# Substitutions in a nanobody against a bacterial methyltransferase

The surface that the nanobody covers on its target, a bacterial methyltransferase, consists largely of loops and mixes charged with nonpolar side chains. All structures, and every gain, loss or neutral effect reported here, are computed rather than measured.

Target sequence: MDIYSKPELYDAIHRHYSRDSELITSIAKRAGNPVLELAAGTGRLAQLIVDLGYNYTGLDLSGEFIDVARAKYGKRTTFVVGDMQQFHLSKQFNFIFIGFNSFLHNLTDQEANRCLNCVRNHLTKDGLFLVSIFIPDPSFLYRETGKLYPATSLFEYDGSRCRIMETNEFDDETQVNQLTWRLERDGQLAPEEYCYNMRMIYPHSMDILLSEAGLIIKEKLGNYDGTPMDEESGMQIYVCSKN

Starting nanobody: QVQLVESGGGLVQAGGSLRLSCAASGNLSRVNRVGWYRQTPGSQRELVATIERRGSSFAGNTNYVDSVKGRFTISGDNAKNTVYLQMSSLKPEDTAVYYCNLDKETPSGQGVIDYWGQGTQVTVSS

This is the structural model for those sequences.
Amino acid sequence: MDIYSKPELYDAIHRHYSRDSELITSIAKRAGNPVLELAAGTGRLAQLIVDLGYNYTGLDLSGEFIDVARAKYGKRTTFVVGDMQQFHLSKQFNFIFIGFNSFLHNLTDQEANRCLNCVRNHLTKDGLFLVSIFIPDPSFLYRETGKLYPATSLFEYDGSRCRIMETNEFDDETQVNQLTWRLERDGQLAPEEYCYNMRMIYPHSMDILLSEAGLIIKEKLGNYDGTPMDEESGMQIYVCSKN
Amino acid sequence: QVQLVESGGGLVQAGGSLRLSCAASGNLSRVNRVGWYRQTPGSQRELVATIERRGSSFAGNTNYVDSVKGRFTISGDNAKNTVYLQMSSLKPEDTAVYYCNLDKETPSGQGVIDYWGQGTQVTVSS
């Protein structure tokens, strides 16, 4: 079962995540109007851009997520069903961003390159691109096979206290981590399984991917607080310009 | 894994002071905050104070429960990966086991994993 077919569950999991809000707003102010978000989901970050008085476009592969986003937001927003690896919009943007970890759904270098080429082609000459992903953690990747671990904190969903429990299977050759999620409702595991894949990309590889796509890294941050990446960082956040 | 080692507890007279230490070791990537909690027998653990991490430093925002504001101060020593709770003007009702807690964001960003120390006893005599 695909978690991206369950927009209300997705929203319940993410509704209170705000750690990226201040940084995204800051970069949006520097870059200017208009703004594109790739992998926008149900549009969690759209209001940040609208509050600046800017025009926001959100793109997502899921028509169901886009339907939810369109119902939530009105003027100054446009939501498009599309593939971040292969899209063409008849305009350019001063700011393009990909929300936390969504870039990891590009499971190969070729997919990542296609995504980044689309980004470059839709940036204005002085535009900025922001992408954030985690730095891979071996203690997460090499967990005991088949054992369930908490993937989320507790959240309210459909009248119950819920949590996501997960297992994973990591493929060293492809660097793809396959995650299986199960909903725990009021302490009881539901039988339904939701699967998705993330590719592990280390900072050295991100440097190469961005450079090969004709993007210049202006800032390399280790946290949403705007501090530089270092050896203790759990995140890699790039602010790029067009070459 | 993260390990937390508390120290600095003990017996003190009312009005006195103690400084608790929490030394953190292991993989500290994605650590959001460190805090102190306290517990008396038969009760749930209660938040006392937190300090947020900013970059690799325990230098972010602090937060305190009302009953300790103005008496307790949380701070960090980044060179030692250690967080302190300076307790002043101690009262008998501050008697508890004090636990260091560290929360670390899951890689997905949708939750936290809590790490706990073994606790250190603070006893305030009247």
């Amino acid at each position: 079962m695909d978690i991206y077919s369950k927009p209300e569950l997705y929203d319940a999991i993410h509704r209170h995540y705000s750690r990226d809000s201040e940084l995204i707003t800051s970069i949006a102010k520097r870059a200017g109007n208009p703004v594109l978000e790739l992998a926008a989901g149900t549009g969690r970050l759209a209001q940040l851009i609208v509050d600046l008085g800017y025009n926001y476009t959100g793109l997502d592969l899921s028509g169901e997520f886009i339907d939810v986003a369109r119902a939530k937001y009105g003027k100054r927003t446009t939501f498009v069903v599309g593939d971040m690896q292969q899209f063409h919009l008849s305009k350019q943007f001063n700011f393009i961003f990909i929300g936390f970890n969504s870039f990891l759904h590009n499971l190969t270098d070729q997919e990542a390159n296609r995504c980044l080429n689309c980004v470059r082609n839709h940036l204005t000459k002085d535009g900025l691109f922001l992408v954030s992903i985690f730095i891979p953690d071996p203690s997460f990747l090499y967990r005991e096979t088949g054992k369930l671990y908490p993937a989320t904190s507790l959240f309210e969903y459909d009248g119950s206290r819920c949590r996501i429990m997960e297992t994973n299977e990591f493929d060293d050759e492809t660097q793809v981590n396959q995650l299986t999620w199960r909903l725990e409702r009021d302490g009881q595991l539901a039988p339904e399984e939701y699967c998705y894949n993330m590719r592990m990309i280390y900072p050295h590889s991100m440097d190469i991917l961005l450079s090969e796509a004709g993007l210049i890294i202006k800032e390399k941050l280790g946290n949403y607080d705007g501090t530089p990446m270092d050896e203790e960082s759990g995140m890699q956040i790039y602010v790029c310009s067009k070459n | 894994q993260v390990q937390l080692v508390e120290s600095g507890g003990g017996l003190v007279q009312a009005g006195g002071s103690l400084r608790l230490s929490c030394a953190a070791s292991g993989n500290l990537s994605r650590v959001n905050r460190v805090g102190w909690y306290r517990q008396t027998p038969g009760s749930q653990r209660e938040l006392v104070a937190t300090i947020e991490r900013r970059g690799s430093s325990f230098a972010g925002n602090t937060n305190y429960v009302d009953s300790v504001k103005g008496r307790f101060t949380i701070s960090g020593d980044n060179a030692k990966n250690t967080v302190y709770l300076q307790m002043s003007s101690l009262k008998p009702e501050d008697t508890a086991v004090y636990y260091c807690n560290l929360d670390k964001e899951t890689p997905s960003g949708q939750g936290v994993i809590d790490y706990w120390g073994q606790g250190t006893q603070v006893t305030v005599s009247s």

Numbering is sequential along each chain. Each mutant is built on and compared with the parent sequence, the best design up to that point.

## Gly55→Tyr

Binder Gly55, in CDR2, hydrogen-bonds through its backbone to target Asp225. Grafting Gly55→Tyr onto the parent sequence is predicted to loosen its grip. The mutant cannot be placed reliably, perhaps because this close backbone approach leaves little room for a side chain.

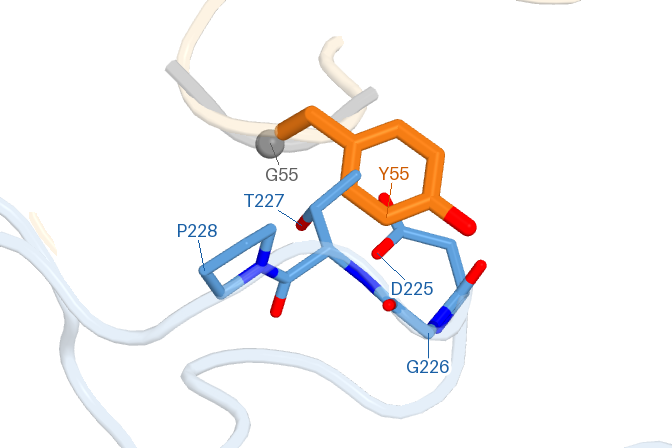
Gly55→Tyr overlaid on the parent pose near target Asp225 and Thr227, with the old side chain gray, the new one orange and target residues blue. Throughout, dashed lines are the polar contacts of just the one model drawn; the text follows the consensus of the predictions, so the two can differ.

## Gln110→Ser and Gly111→Asn

In CDR3, Gln110 packs against and hydrogen-bonds to target His14, while Gly111 grazes target residues 151–153. With both substitutions in place, predicted engagement is worse. No dependable pose emerges. Serine may be too short to reach His14, but neither change is tested alone.

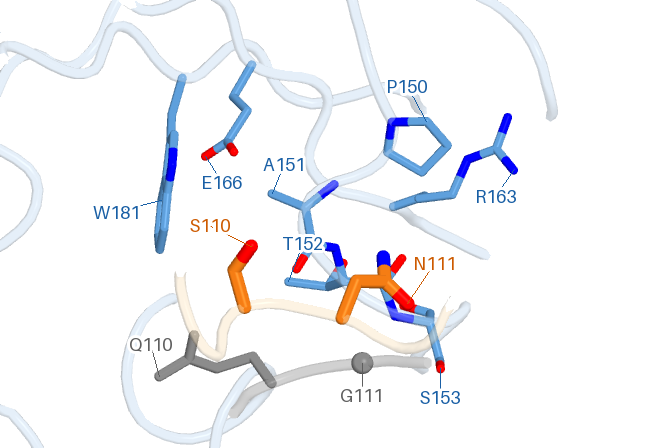
Gln110→Ser and Gly111→Asn overlaid on the parent pose near target Ala151, Thr152 and Ser153.

## Ser29→Tyr and Ser108→Asn

Ser29 (CDR1) brushes target Asp137 and residues 232–234, and Ser108 (CDR3) brushes target Asn101 and Ala151. Predicted binding holds about steady, and the parent sequence stays.

Tyr29 hydrogen-bonds to the target backbone at Ile135 and Gly234, while Asn108 rests on target Phe140 and hydrogen-bonds to Glu166. Losses elsewhere, including the salt bridge from binder Arg30 to target Asp137, may offset these gains.

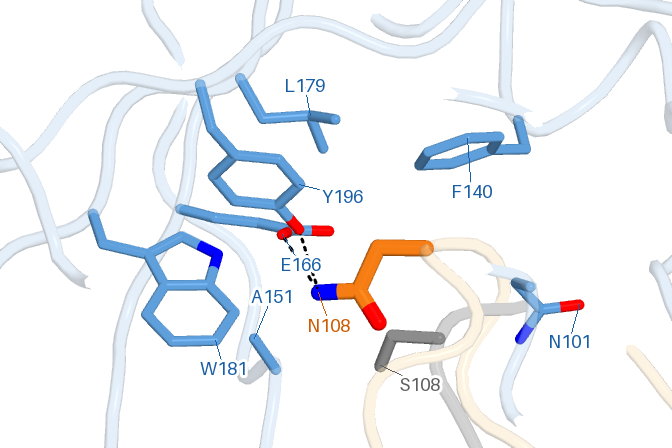
Ser108→Asn near target Phe140 and Glu166.

## Leu28→Tyr and Ser56→Phe

Leu28 (CDR1) makes no lasting target contact, whereas Ser56 (CDR2) hydrogen-bonds to target Asp230 and lies against Glu232. The pair makes for a worse predicted binder, with an uncertain pose. Phenylalanine lacks serine's hydroxyl and may suit this acidic patch poorly, though Tyr28 could also contribute.

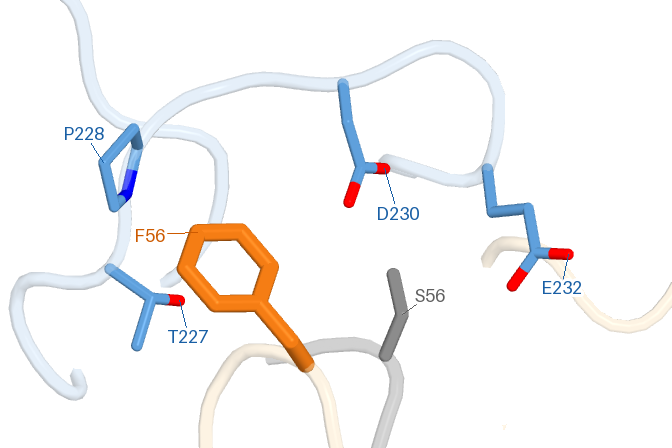
Ser56→Phe overlaid on the parent pose near target Asp230 and Glu232.

## Asn32→Asp and Ser56→Asn

Asn32 (CDR1) hydrogen-bonds to target Arg19, and Ser56 to target Asp230. The mutant's modelled interface is likely worse than the parent's. Its placement is unreliable, so the cause stays open, although aspartate might seem a natural partner for arginine.

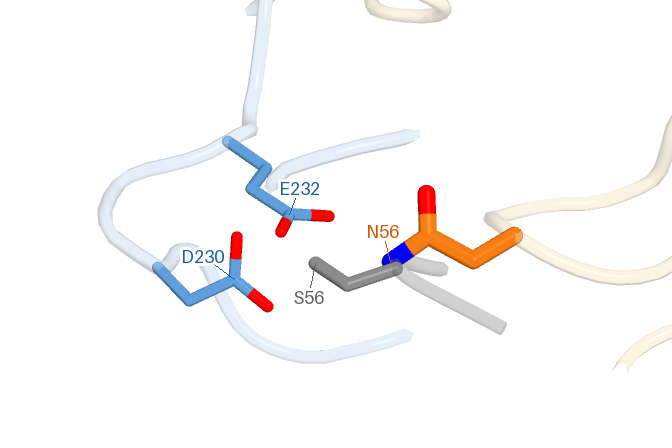
Ser56→Asn near target Asp230 and Glu232.

## Arg53→Tyr and Asp114→Asn

Arg53 (CDR2) forms a salt bridge with target Glu232, while Asp114 (CDR3) has no persistent partner on the target. Introducing both substitutions is predicted to weaken the grip. No firm pose results, and the lost positive charge is one plausible cause.

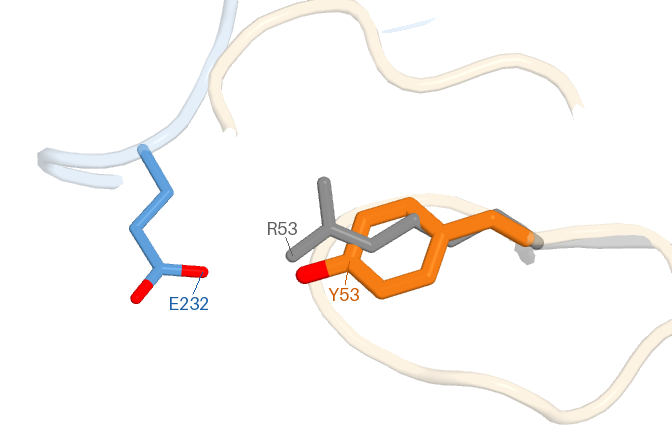
Arg53→Tyr overlaid on the parent pose near target Glu232.

## Arg53→Tyr

Here the arginine that pairs with target Glu232 is replaced alone. With Tyr53 in place, the target is predicted to be engaged less well. The pose is again uncertain, so this substitution is sufficient for a decline, probably because tyrosine cannot form the salt bridge.

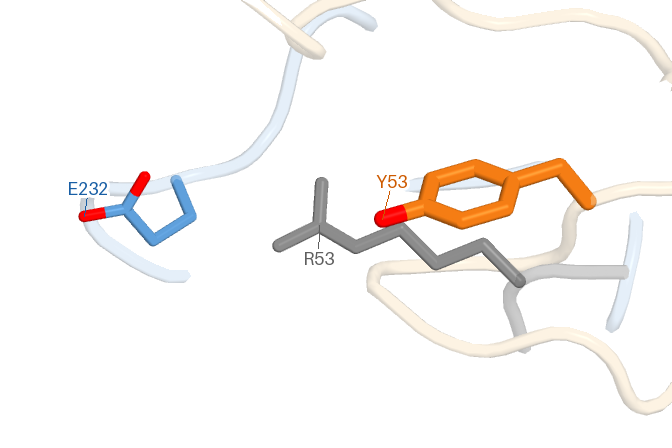
Arg53→Tyr near target Glu232.

## Arg53→His and Lys104→Asn

The same bridging arginine is changed together with Lys104 (CDR3), which has no stable target contact. Predicted binding deteriorates, and no convincing pose is found. Histidine, shorter and mostly neutral, is probably a poor stand-in for arginine, though Asn104 may share the cost.

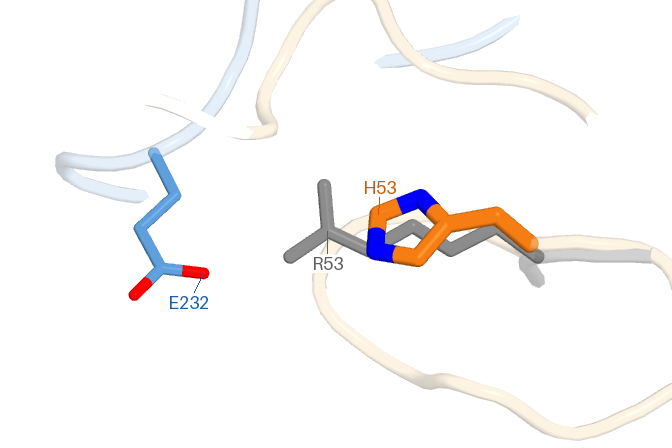
Arg53→His overlaid on the parent pose near target Glu232.

## Asn27→Asp

Asn27, in CDR1, only skims target Asp137. Against the target, Asn27→Asp makes for a worse predicted binder. The pose is unresolved, but repulsion between the two carboxylates is a reasonable inference.

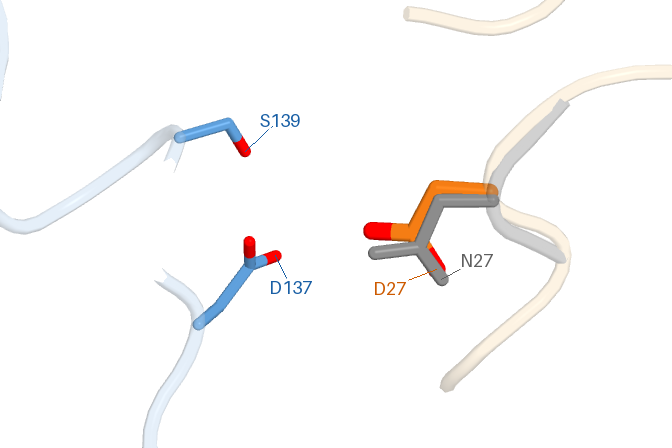
Asn27→Asp overlaid on the parent pose near target Asp137 and Ser139.

## Arg53→Leu and Gly55→Gln

These CDR2 substitutions replace the partners of target Glu232 and Asp225, respectively. The computed interface is likely worse, and the mutant has no trustworthy placement. Either the missing charge or the added bulk could be responsible.

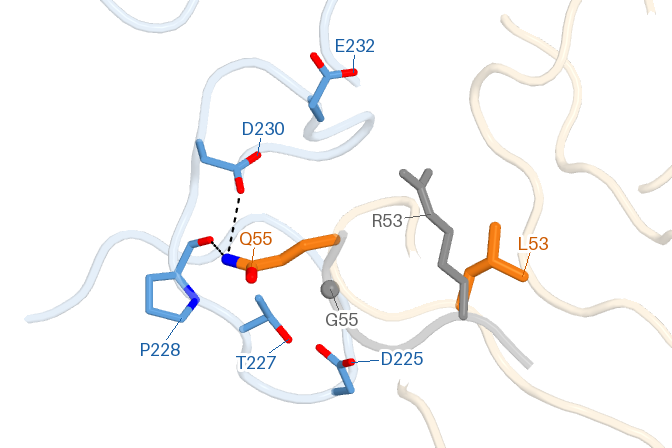
Arg53→Leu and Gly55→Gln near target Asp225, Thr227 and Glu232.

## Arg30→Leu and Asn32→Phe

In CDR1, Arg30 forms a salt bridge with target Asp137 and lies against Gly234, while Asn32 hydrogen-bonds to target Arg19. Grafting the pair onto the parent sequence improves its predicted grip, and both are carried forward.

Leu30 nestles against target Gly234 and Met235, and Phe32 lies on Arg19. Binder Gly109 also gains a backbone hydrogen bond to target Asn101. Nonpolar packing may outweigh the lost polar bonds, although neither substitution can be credited separately.

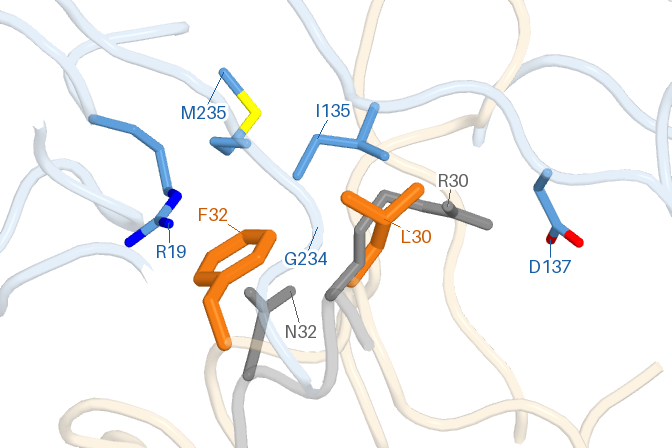
Arg30→Leu and Asn32→Phe near target Arg19, Asp137, Gly234 and Met235.

## Ile113→Leu

Ile113, in CDR3, rests on target Pro150. With leucine in its place, the target is predicted to be engaged about equally well, so isoleucine stays. Leu113 also reaches target Ala151 and Thr152, but exchanging similar aliphatic side chains apparently adds little.

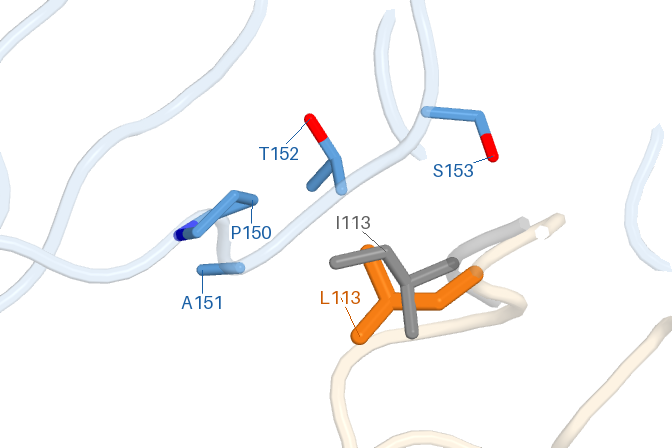
Ile113→Leu near target Pro150, Ala151 and Thr152.

## Gly109→Ile

Gly109, in CDR3, makes a backbone hydrogen bond to target Asn101. Predicted binding improves with isoleucine here, and this mutant becomes the parent sequence.

Ile109 packs against target Trp181 and Tyr196, which binder Gln110 leaves as it gains contact with target Tyr17. Binder Pro107 now meets target Phe134. A branched hydrocarbon probably suits this aromatic recess, filling space that glycine cannot.

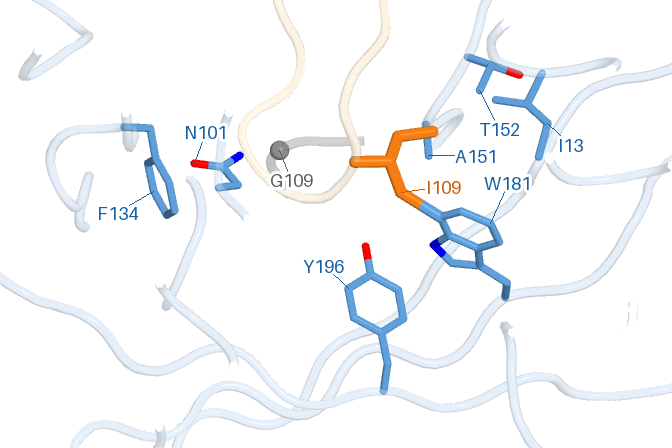
Gly109→Ile near target Asn101, Trp181 and Tyr196.

## Phe32→Asp

Binder Phe32 lies against target Arg19. Replacing it with aspartate makes for a worse predicted binder, so phenylalanine is retained.

Asp32 keeps the contact and adds a salt bridge to Arg19, while binder Glu105 loses its packing on target Met235. An aromatic face may serve this arginine better than a carboxylate, which is costly to strip of water.

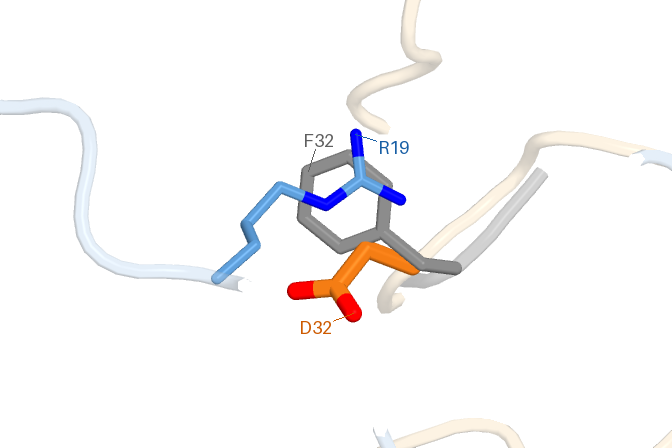
Phe32→Asp beside target Arg19.

## Asn27→Tyr and Gly111→Tyr

Asn27 now hydrogen-bonds to target Asp137, and Gly111 just brushes target Tyr17. The modelled interface with both tyrosines is likely better than the parent's, and both are kept.

Tyr27 spreads over target Asp137, Ser139 and Phe140, while binder Ser29 takes up a hydrogen bond to Asp137. Tyr111 covers target Ile13, Thr152 and Ser153, and binder Ile109 trades target Tyr196 for Ile13 and His14. Greater buried surface plausibly explains the gain, but each ring's share is unknown.

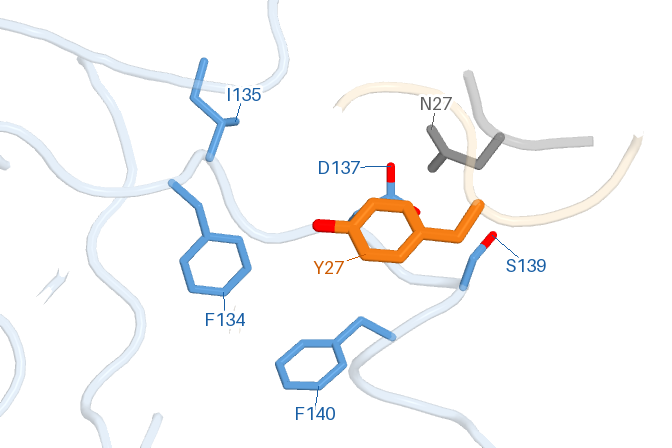
Asn27→Tyr near target Asp137, Ser139 and Phe140.

## Tyr111→Phe

Binder Tyr111 sits on target Ile13, Thr152 and Ser153. Swapping in phenylalanine leaves the predicted grip essentially unchanged, and tyrosine stays. Phe111 keeps those contacts and adds target Phe155, suggesting that the ring matters more than the hydroxyl.

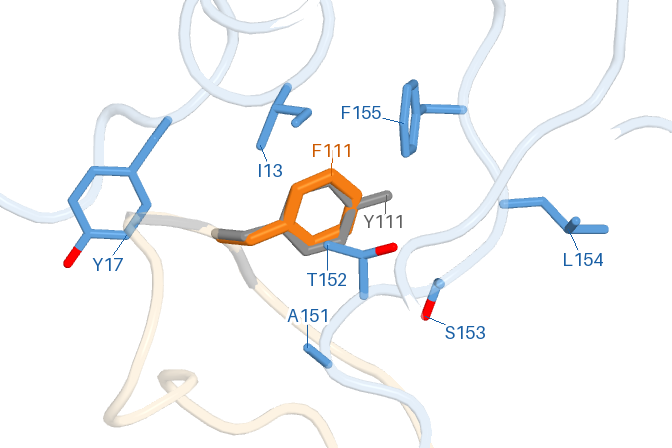
Tyr111→Phe near target Ile13, Thr152, Ser153 and Phe155.

## The resulting design and what the target favors

The best design carries Asn27→Tyr, Arg30→Leu, Asn32→Phe, Gly109→Ile and Gly111→Tyr. It is predicted to bind far better than the starting nanobody, with a confidently modelled interface.

Final sequence: QVQLVESGGGLVQAGGSLRLSCAASGYLSLVFRVGWYRQTPGSQRELVATIERRGSSFAGNTNYVDSVKGRFTISGDNAKNTVYLQMSSLKPEDTAVYYCNLDKETPSIQYVIDYWGQGTQVTVSS

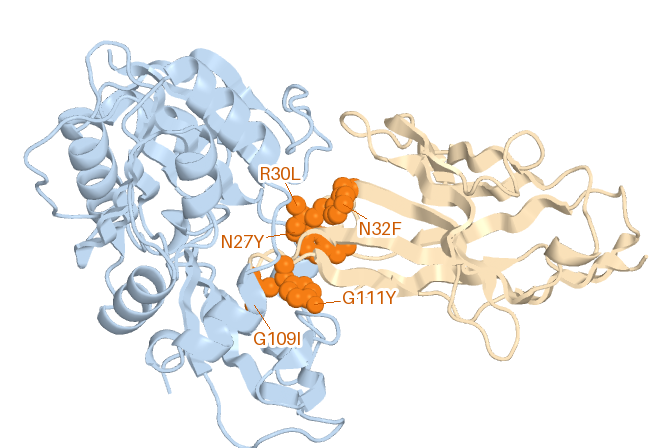
The final complex, with the target pale blue, the binder pale orange and side chains that differ from the start as orange spheres.

The predictions favor nonpolar and aromatic packing from CDR1 and CDR3. In CDR1, this means rings at binder positions 27 and 32, against target Phe140 and Arg19, and leucine at 30, against Met235. In CDR3, it means isoleucine at 109, against target Ile13, His14 and Trp181, either tyrosine or phenylalanine at 111, and isoleucine or leucine at 113. Polar contacts surround this packing, with binder Glu105 pairing with target Arg19, Ser108 with Glu166, and Gln110 with Arg44.

For CDR2, which faces the acidic loop from target Asp225 to Glu232, the predictions favor keeping Gly55, Ser56 and Arg53, although the arginine's salt bridge is not among the final contacts and Ser56 is only changed in pairs. They disfavor bulk at 55, loss of the positive charge at 53, and aspartate at 27 or 32, even where it gains a salt bridge.